The target is a bacterial DinB-like domain-containing protein: MSKRKDVIIDDLKKESRKTIAFFESLQPDQLHLQVYHNEPHWTVRQVLAHFITIERSMQWLFLNILEGGGGTPEDFDLDRYNRTQPVKLDGFSLEDLIARFTAVRRETIAIVDGLEDADLDRQGRHAFFGHGRLERFISWASEHERRHKEDVRKALSGIRVD

The starting binder is a nanobody (VHH): QVQLVESGGGMVQPGGSLRLSCAASGFTFSSPAMAWVRRAPGKGPEWVSTIFRRAGFAYYADSVKGRFTISRDNAKNTLYLQMNSLKPEDTALYYCARGTGFFDPQSVEAYDYWGQGTQVTVSS

Folding the sequences together gives this model.
């Protein structure tokens, strides 16, 4: 039987390969298409930028809980974070964004690879979910990517998602 | 009383190296994340690097990645910054800072105590 963390690592690796392939398949004009028209106001390429910045904040949550903290503080403004951080990556090429996403995912996998299975039961606060277990917060990374990629597919097909 | 005392600054030629130290007292040093933040002349504070309690987890600003190495010696209550391949744009007052247990270590608001700073000047 694989350790619980090995199932999570496999899912993280598999989903990141799908995400990379998805963005590599896009034409340059598709990258500038607006996906979300209400706050946040993201284009297709900014969704990839969001994957980079949100994954960094997920690592901070994981490390806080692993170091005995309570998780994300009540006064952390996730909406402000999402409004301000992905746009800082507007000057990077798609190739640079993919490289940065690949690197941040590798860091996340290294954090998870360093866990014992009992660590996955540590509890803390998530800005979106509220109180919960570390295992749930780590597993959210792949589902979060899948949900945003579906929104991008809909937008590329002319369907408004917000 | 929390105290953070930086040392090791000085004048250095481009391409040179310096090692900054920060002596910490008044708290359990091994618990919080610790950081270096710098302030260049005429500019606001800029986050440089953060190290977490677990030795494998350190983050660096893009501008210093590959050139700077943060480390901590929990037995000596000391934080270090090894700075190699120094450039004129690294000229700044360098502060040792203690993390609040805050979520975003790359924000300067994540740090509740700062030292007085040590000056690093890189010029030909």
């Amino acid at each position: 039987m694989s350790k619980r963390k090995d199932v999570i690592i496999d899912d993280l690796k598999k989903e990141s390969r799908k995400t990379i392939a998805f963005f590599e398949s896009l034409q340059p004009d598709q990258l500038h298409l607006q996906v979300y028209h209400n706050e946040p106001h993201w284009t297709v390429r900014q969704v990839l930028a969001h994957f980079i910045t949100i994954e960094r904040s997920m690592q901070w949550l994981f490390l806080n809980i692993l170091e005995g903290g309570g998780g994300t503080p009540e006064d952390f403004d996730l909406d402000r974070y999402n409004r301000t951080q992905p746009v800082k990556l507007d000057g990077f090429s798609l190739e640079d964004l993919i490289a940065r996403f690949t690197a941040v995912r590798r860091e996340t996998i290294a954090i998870v690879d360093g866990l014992e299975d009992a660590d996955l039961d540590r509890q803390g606060r998530h800005a979106f979910f509220g109180h919960g277990r570390l295992e749930r917060f780590i597993s959210w990374a792949s589902e979060h990517e899948r949900r945003h990629k579906e929104d991008v597919r809909k937008a590329l097909s002319g369907i408004r998602v917000d | 009383q929390v105290q953070l005392v930086e040392s090791g600054g000085g004048m250095v030629q481009p391409g040179g190296s310096l090692r900054l130290s920060c002596a910490a007292s008044g708290f359990t040093f091994s618990s919080p994340a610790m950081a270096w933040v710098r302030r260049a002349p005429g500019k606001g504070p800029e986050w440089v690097s953060t190290i977490f309690r677990r030795a494998g987890f350190a983050y660096y600003a893009d501008s210093v990645k590959g050139r700077f190495t943060i480390s901590r010696d929990n037995a000596k209550n000391t934080l270090y910054l090894q700075m190699n391949s120094l450039k004129p744009e690294d000229t700044a007052l360098y502060y040792c800072a203690r993390g609040t247990g805050f979520f975003d270590p790359q924000s300067v608001e994540a740090y509740d105590y700062w030292g007085q700073g040590t000056q690093v000047t890189v010029s030909s």

The site centres on a helical stretch of the target from R56 to E67, where hydrophobic W60, L61 and L63 lie among polar and charged residues. A loop from G68 to F76 and a second helical patch around I111 complete it. The nanobody approaches mainly through its CDR2 and CDR3 loops. Numbering is sequential along each chain and follows no antibody scheme.

All structures and binding effects here are inferred by computation, not observed in experiments. Each trial makes one mutation in the template, meaning the best design so far.

## Trial 1: Y59F

Adding Y59F to the binder should leave binding about the same. In CDR2, Y59 rests against target R56, W60 and L63 and hydrogen-bonds to Q59. Phenylalanine gives up that bond and the R56 contact but packs against Q59, W60 and L63, which suggests that the hydroxyl adds little. The template keeps Y59.

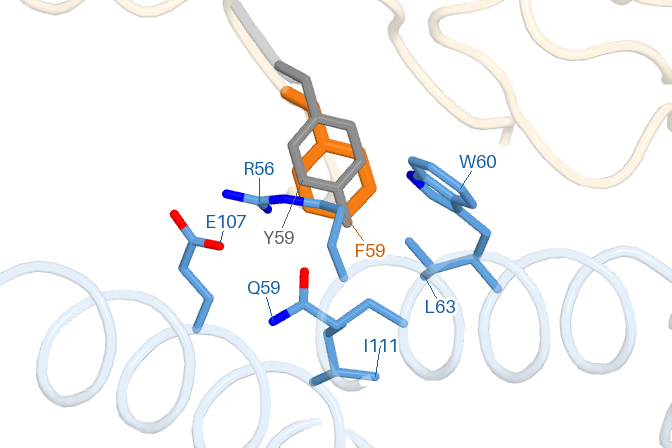
Y59F near target R56, Q59, W60 and L63, with the old side chain in gray, the new one in orange and target residues in blue. Dashes in these pictures mark polar contacts in a single prediction; the text follows the consensus of the predictions, so the two can differ.

## Trial 2: Q106E

With the template as the baseline, Q106E raises predicted affinity. In CDR3, Q106 lies against target W60, whereas glutamate, similar in size but negative, forms a salt bridge with target R56. This pairing probably supplies the gain, although other contacts change too. Binder R54 gains a hydrogen bond to the target's G114 backbone, binder F52 leaves target E67, and binder D62 loses its salt bridge to target R100. Q106E enters the template.

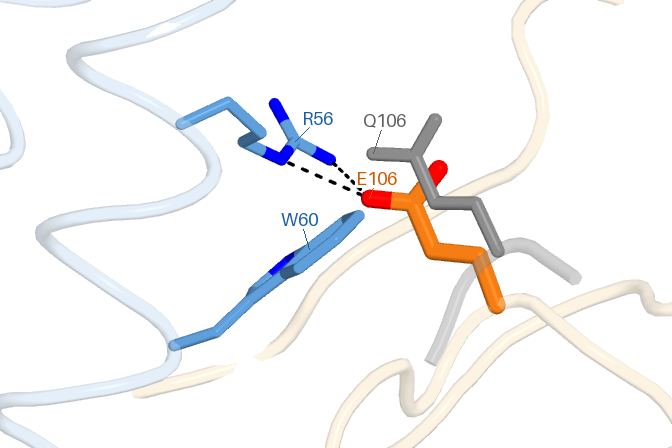
Q106E beside target R56 and W60.

## Trial 3: F57M

For F57M, the prediction is greatly reduced binding. The CDR2 residue F57 covers target L63 and I111, linking the two helical patches. The methionine variant cannot be placed reliably on the target, so its contacts are unknown. A flexible chain may be a poor substitute for a broad, rigid ring, even though both are hydrophobic. F57 stays.

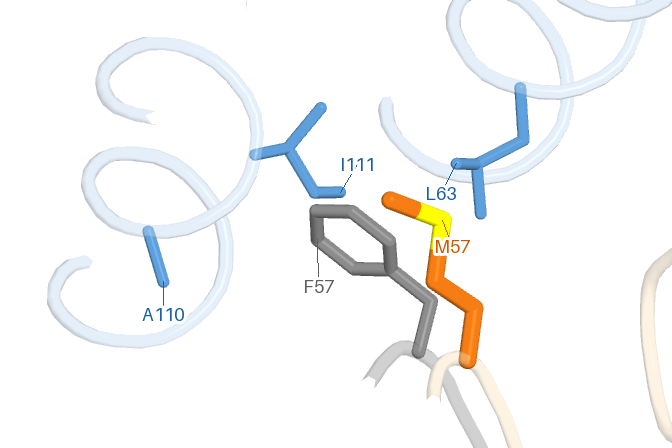
F57M with target L63, A110 and I111.

## Trial 4: F103G

The predicted outcome of F103G is a large loss of affinity. From CDR3, F103 nestles between the target's helix, at W60 and L61, and its loop, at T72, P73 and F76. Glycine has no side chain to fill this mostly nonpolar space, and no dependable complex emerges. The template is unchanged.

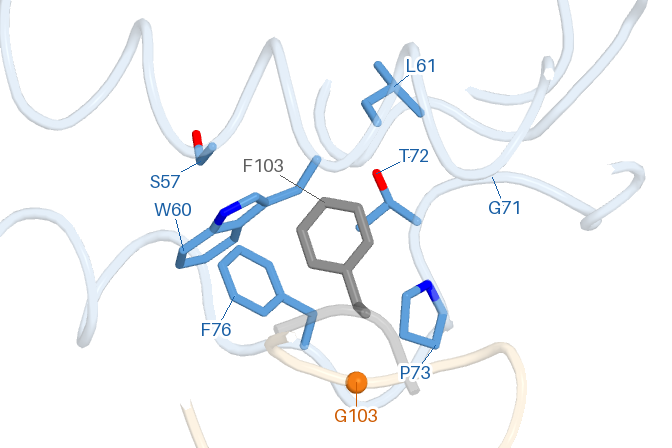
F103G laid onto the template's pose, among target W60, L61, T72, P73 and F76.

## Trial 5: G101L

With G101L, the binder is expected to bind much more tightly. In CDR3, G101 offers only a backbone hydrogen bond to target N64. Leucine keeps that bond and lays its side chain over target E67, G68 and G69, where helix gives way to loop. Covering this extra surface is the likely benefit.

Nearby, binder F52 regains contact with target E67, while binder R53 stops packing there and binder R54 loses its bond to target G114. G101L joins Q106E in the template.

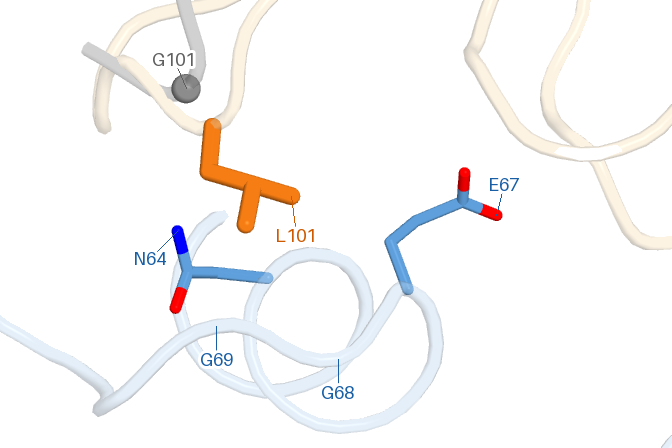
G101L alongside target N64, E67, G68 and G69.

## Trial 6: F52I

Introducing F52I should make binding far weaker. The ring of F52, in CDR2, lies across target L63 and E67. Isoleucine is hydrophobic too, but is shorter and branches near the backbone, so it may fail to span both. The variant has no convincing bound structure and is set aside.

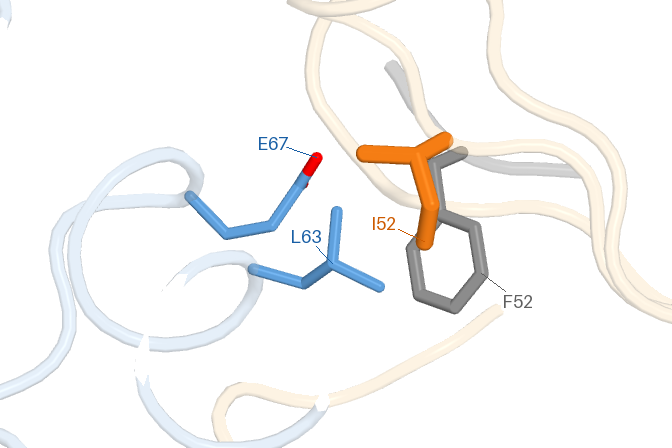
F52I beside target L63 and E67.

## Trial 7: F52V

Relative to the template, F52V sharply lowers computed affinity. Valine is smaller still than isoleucine, and again the binder's placement is uncertain. The same inference applies: a short, branched side chain probably cannot replace the ring's contact with target L63 and E67. F52 remains.

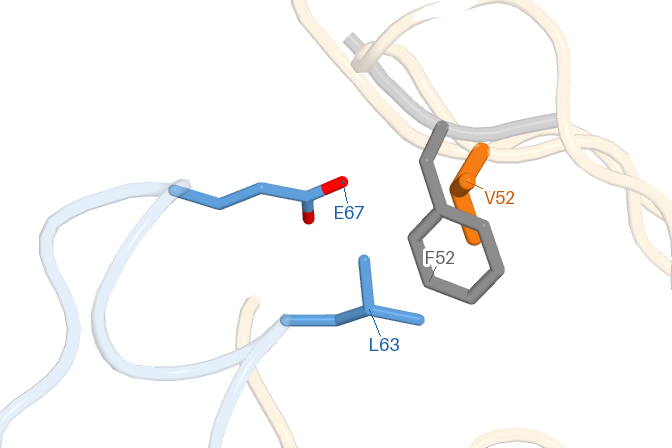
F52V with target L63 and E67.

## Trial 8: F103L

The prediction for F103L is a steep reduction in binding. In the current template, F103 touches target W60, L61, G71, T72, P73 and F76. Leucine preserves nonpolar character but yields no trustworthy complex, suggesting that this hollow needs the size and flat face of a ring. The mutation is dropped.

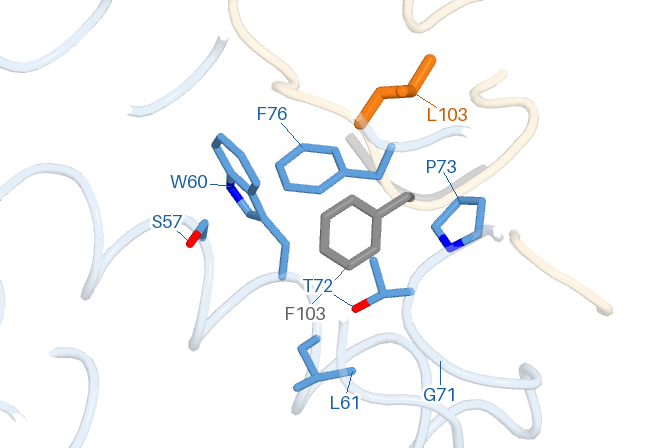
F103L among target W60, L61, G71, T72, P73 and F76.

## Trial 9: F52T

F52T brings a large predicted loss of affinity. Threonine resembles valine in shape but carries a hydroxyl, and it too leaves the bound arrangement unresolved. Since polar and nonpolar replacements fare alike, the common cause is plausibly the missing ring over target L63 and E67. The template retains F52.

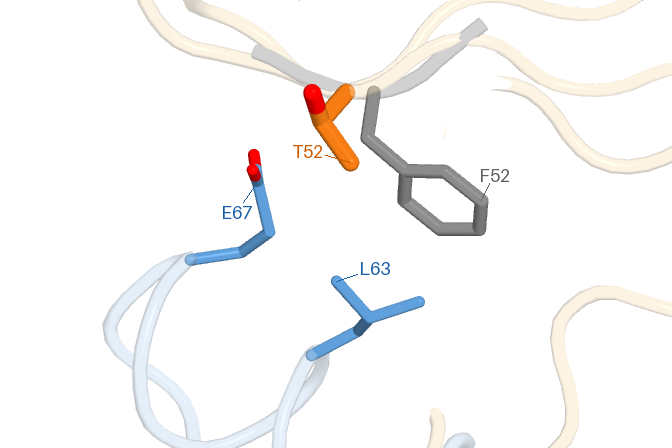
F52T near target L63 and E67.

## Trial 10: F103G

With F103G, now made in the template carrying L101, the binder is again expected to bind far less tightly. The ring that reaches from target W60 and L61 to the loop is gone, and no reliable pose results. The added packing from binder L101 apparently cannot compensate, so F103 stays.

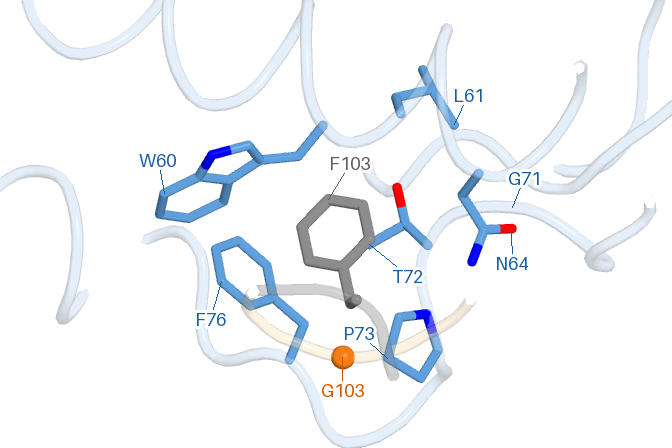
F103G superimposed on the current template's pose, with target W60, L61, N64, P73 and F76.

## Trial 11: E106I

Putting E106I into the binder should weaken binding. In this template, E106 forms a salt bridge with target R56 and both hydrogen-bonds to and packs against target W60. Isoleucine can make neither polar interaction and only grazes W60. The position seems to reward polar pairing over hydrophobic bulk, and E106 is kept.

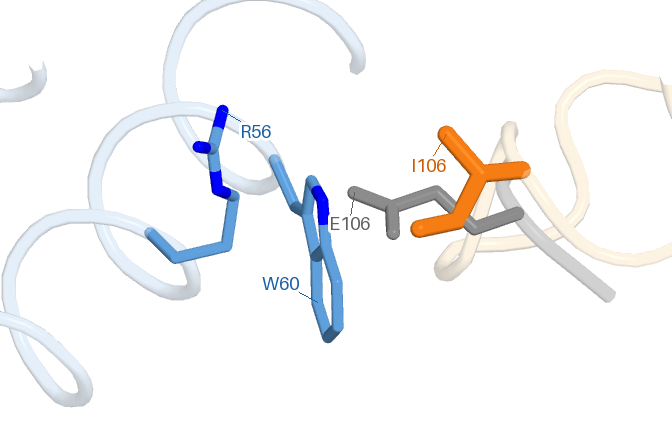
E106I next to target R56 and W60.

## Trial 12: F57Y

Compared with the template, F57Y lowers predicted affinity. Binder F57 now contacts target L63, E107 and I111. Tyrosine holds on to L63 and I111 but loses E107, and binder L101 loses touch with target G69. The hydroxyl may be awkward to accommodate, though the contacts do not show why. The penalty is milder than for methionine, consistent with a useful ring, but the template keeps F57.

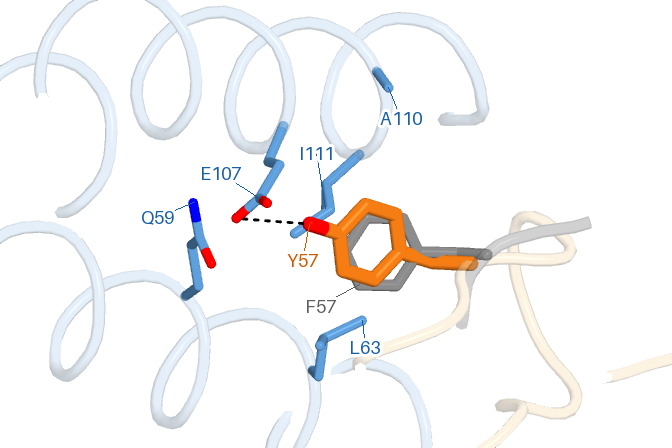
F57Y with target Q59, L63, E107, A110 and I111.

## Trial 13: E106D

For E106D, the computed call is much weaker binding. Aspartate keeps the charge but is one methylene shorter. The binder shifts, and residue 106 trades target R56 and W60 for a hydrogen bond to Q85 and a salt bridge with K88.

In the new pose, binder T50 and F52 meet target W60, and binder R53 packs against target E67. However, binder F57 leaves target E107, binder Y59 leaves target R56, and binder L101 loses its backbone bond to target N64. Reach therefore seems to matter as well as charge. E106 stays.

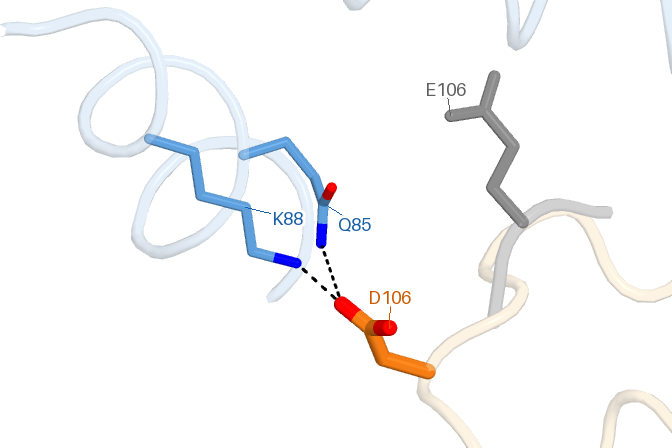
E106D with target Q85 and K88, the old binder laid onto the new pose.

## Trial 14: P105D

The modelled outcome of P105D is a severe loss of affinity. In CDR3, P105 sits against target W60, and proline also restricts the backbone. Aspartate may both loosen the loop and put a charge against an aromatic surface, but without a credible complex these effects cannot be separated. P105 is retained.

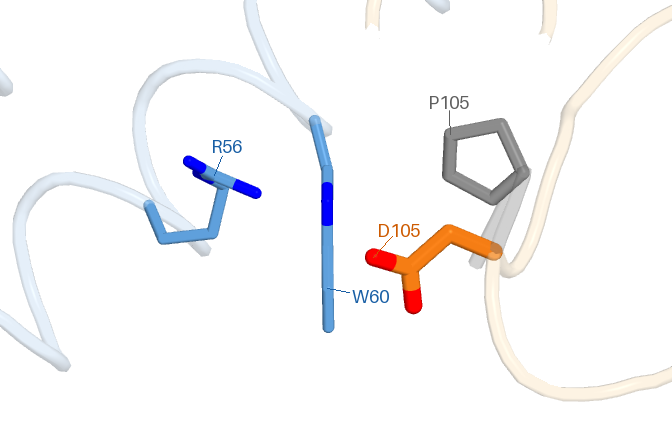
P105D laid onto the template's pose, near target R56 and W60.

## Trial 15: R53S

With R53S, the binder is expected to bind more tightly. In the template, R53 of CDR2 engages target E67 only through a backbone hydrogen bond, with no salt bridge despite their opposite charges. Serine keeps the backbone bond and adds a side-chain hydrogen bond to E67. A short, well-placed hydroxyl seems to serve better than a long, mobile cation. R53S is carried forward.

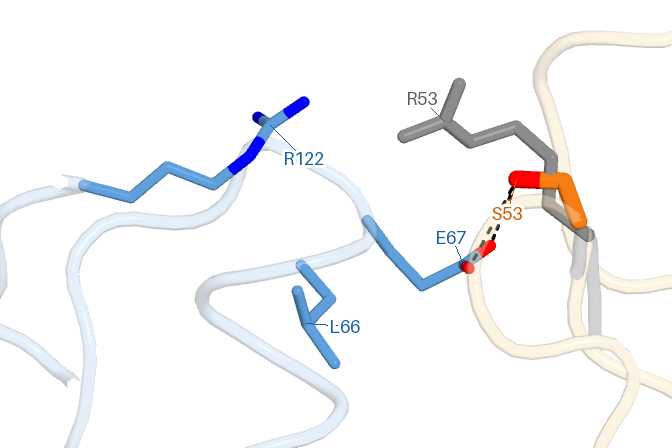
R53S with target L66, E67 and R122.

## The design and the site

The best design overall combines R53S, G101L and Q106E. It is predicted to bind far better than the start, with a confidently modelled interface.

Its sequence is: QVQLVESGGGMVQPGGSLRLSCAASGFTFSSPAMAWVRRAPGKGPEWVSTIFSRAGFAYYADSVKGRFTISRDNAKNTLYLQMNSLKPEDTALYYCARGTLFFDPESVEAYDYWGQGTQVTVSS

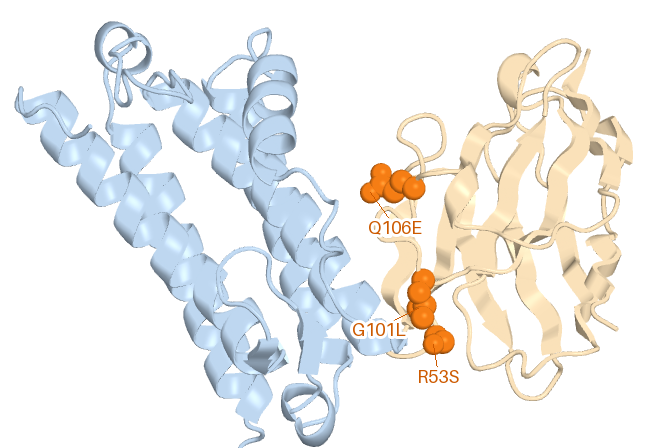
The whole final complex, with the target in pale blue, the binder in pale orange and side chains that differ from the start as orange spheres.

The predictions favor phenylalanine at three binder positions: 52 over target L63 and E67, 57 between target L63 and I111, and 103 in the hollow between helix and loop. They also favor proline at 105 against target W60, while position 59 accepts tyrosine or phenylalanine.

Around this core, the preferred binder has leucine at 101 to cover the end of the target helix, serine at 53 to hydrogen-bond with target E67, and glutamate at 106 to reach target R56. The changes to avoid, by these predictions, are non-aromatic replacements of the three phenylalanines, a hydroxyl on the ring at 57, aspartate at 105, and a shorter acid or a hydrophobic side chain at 106.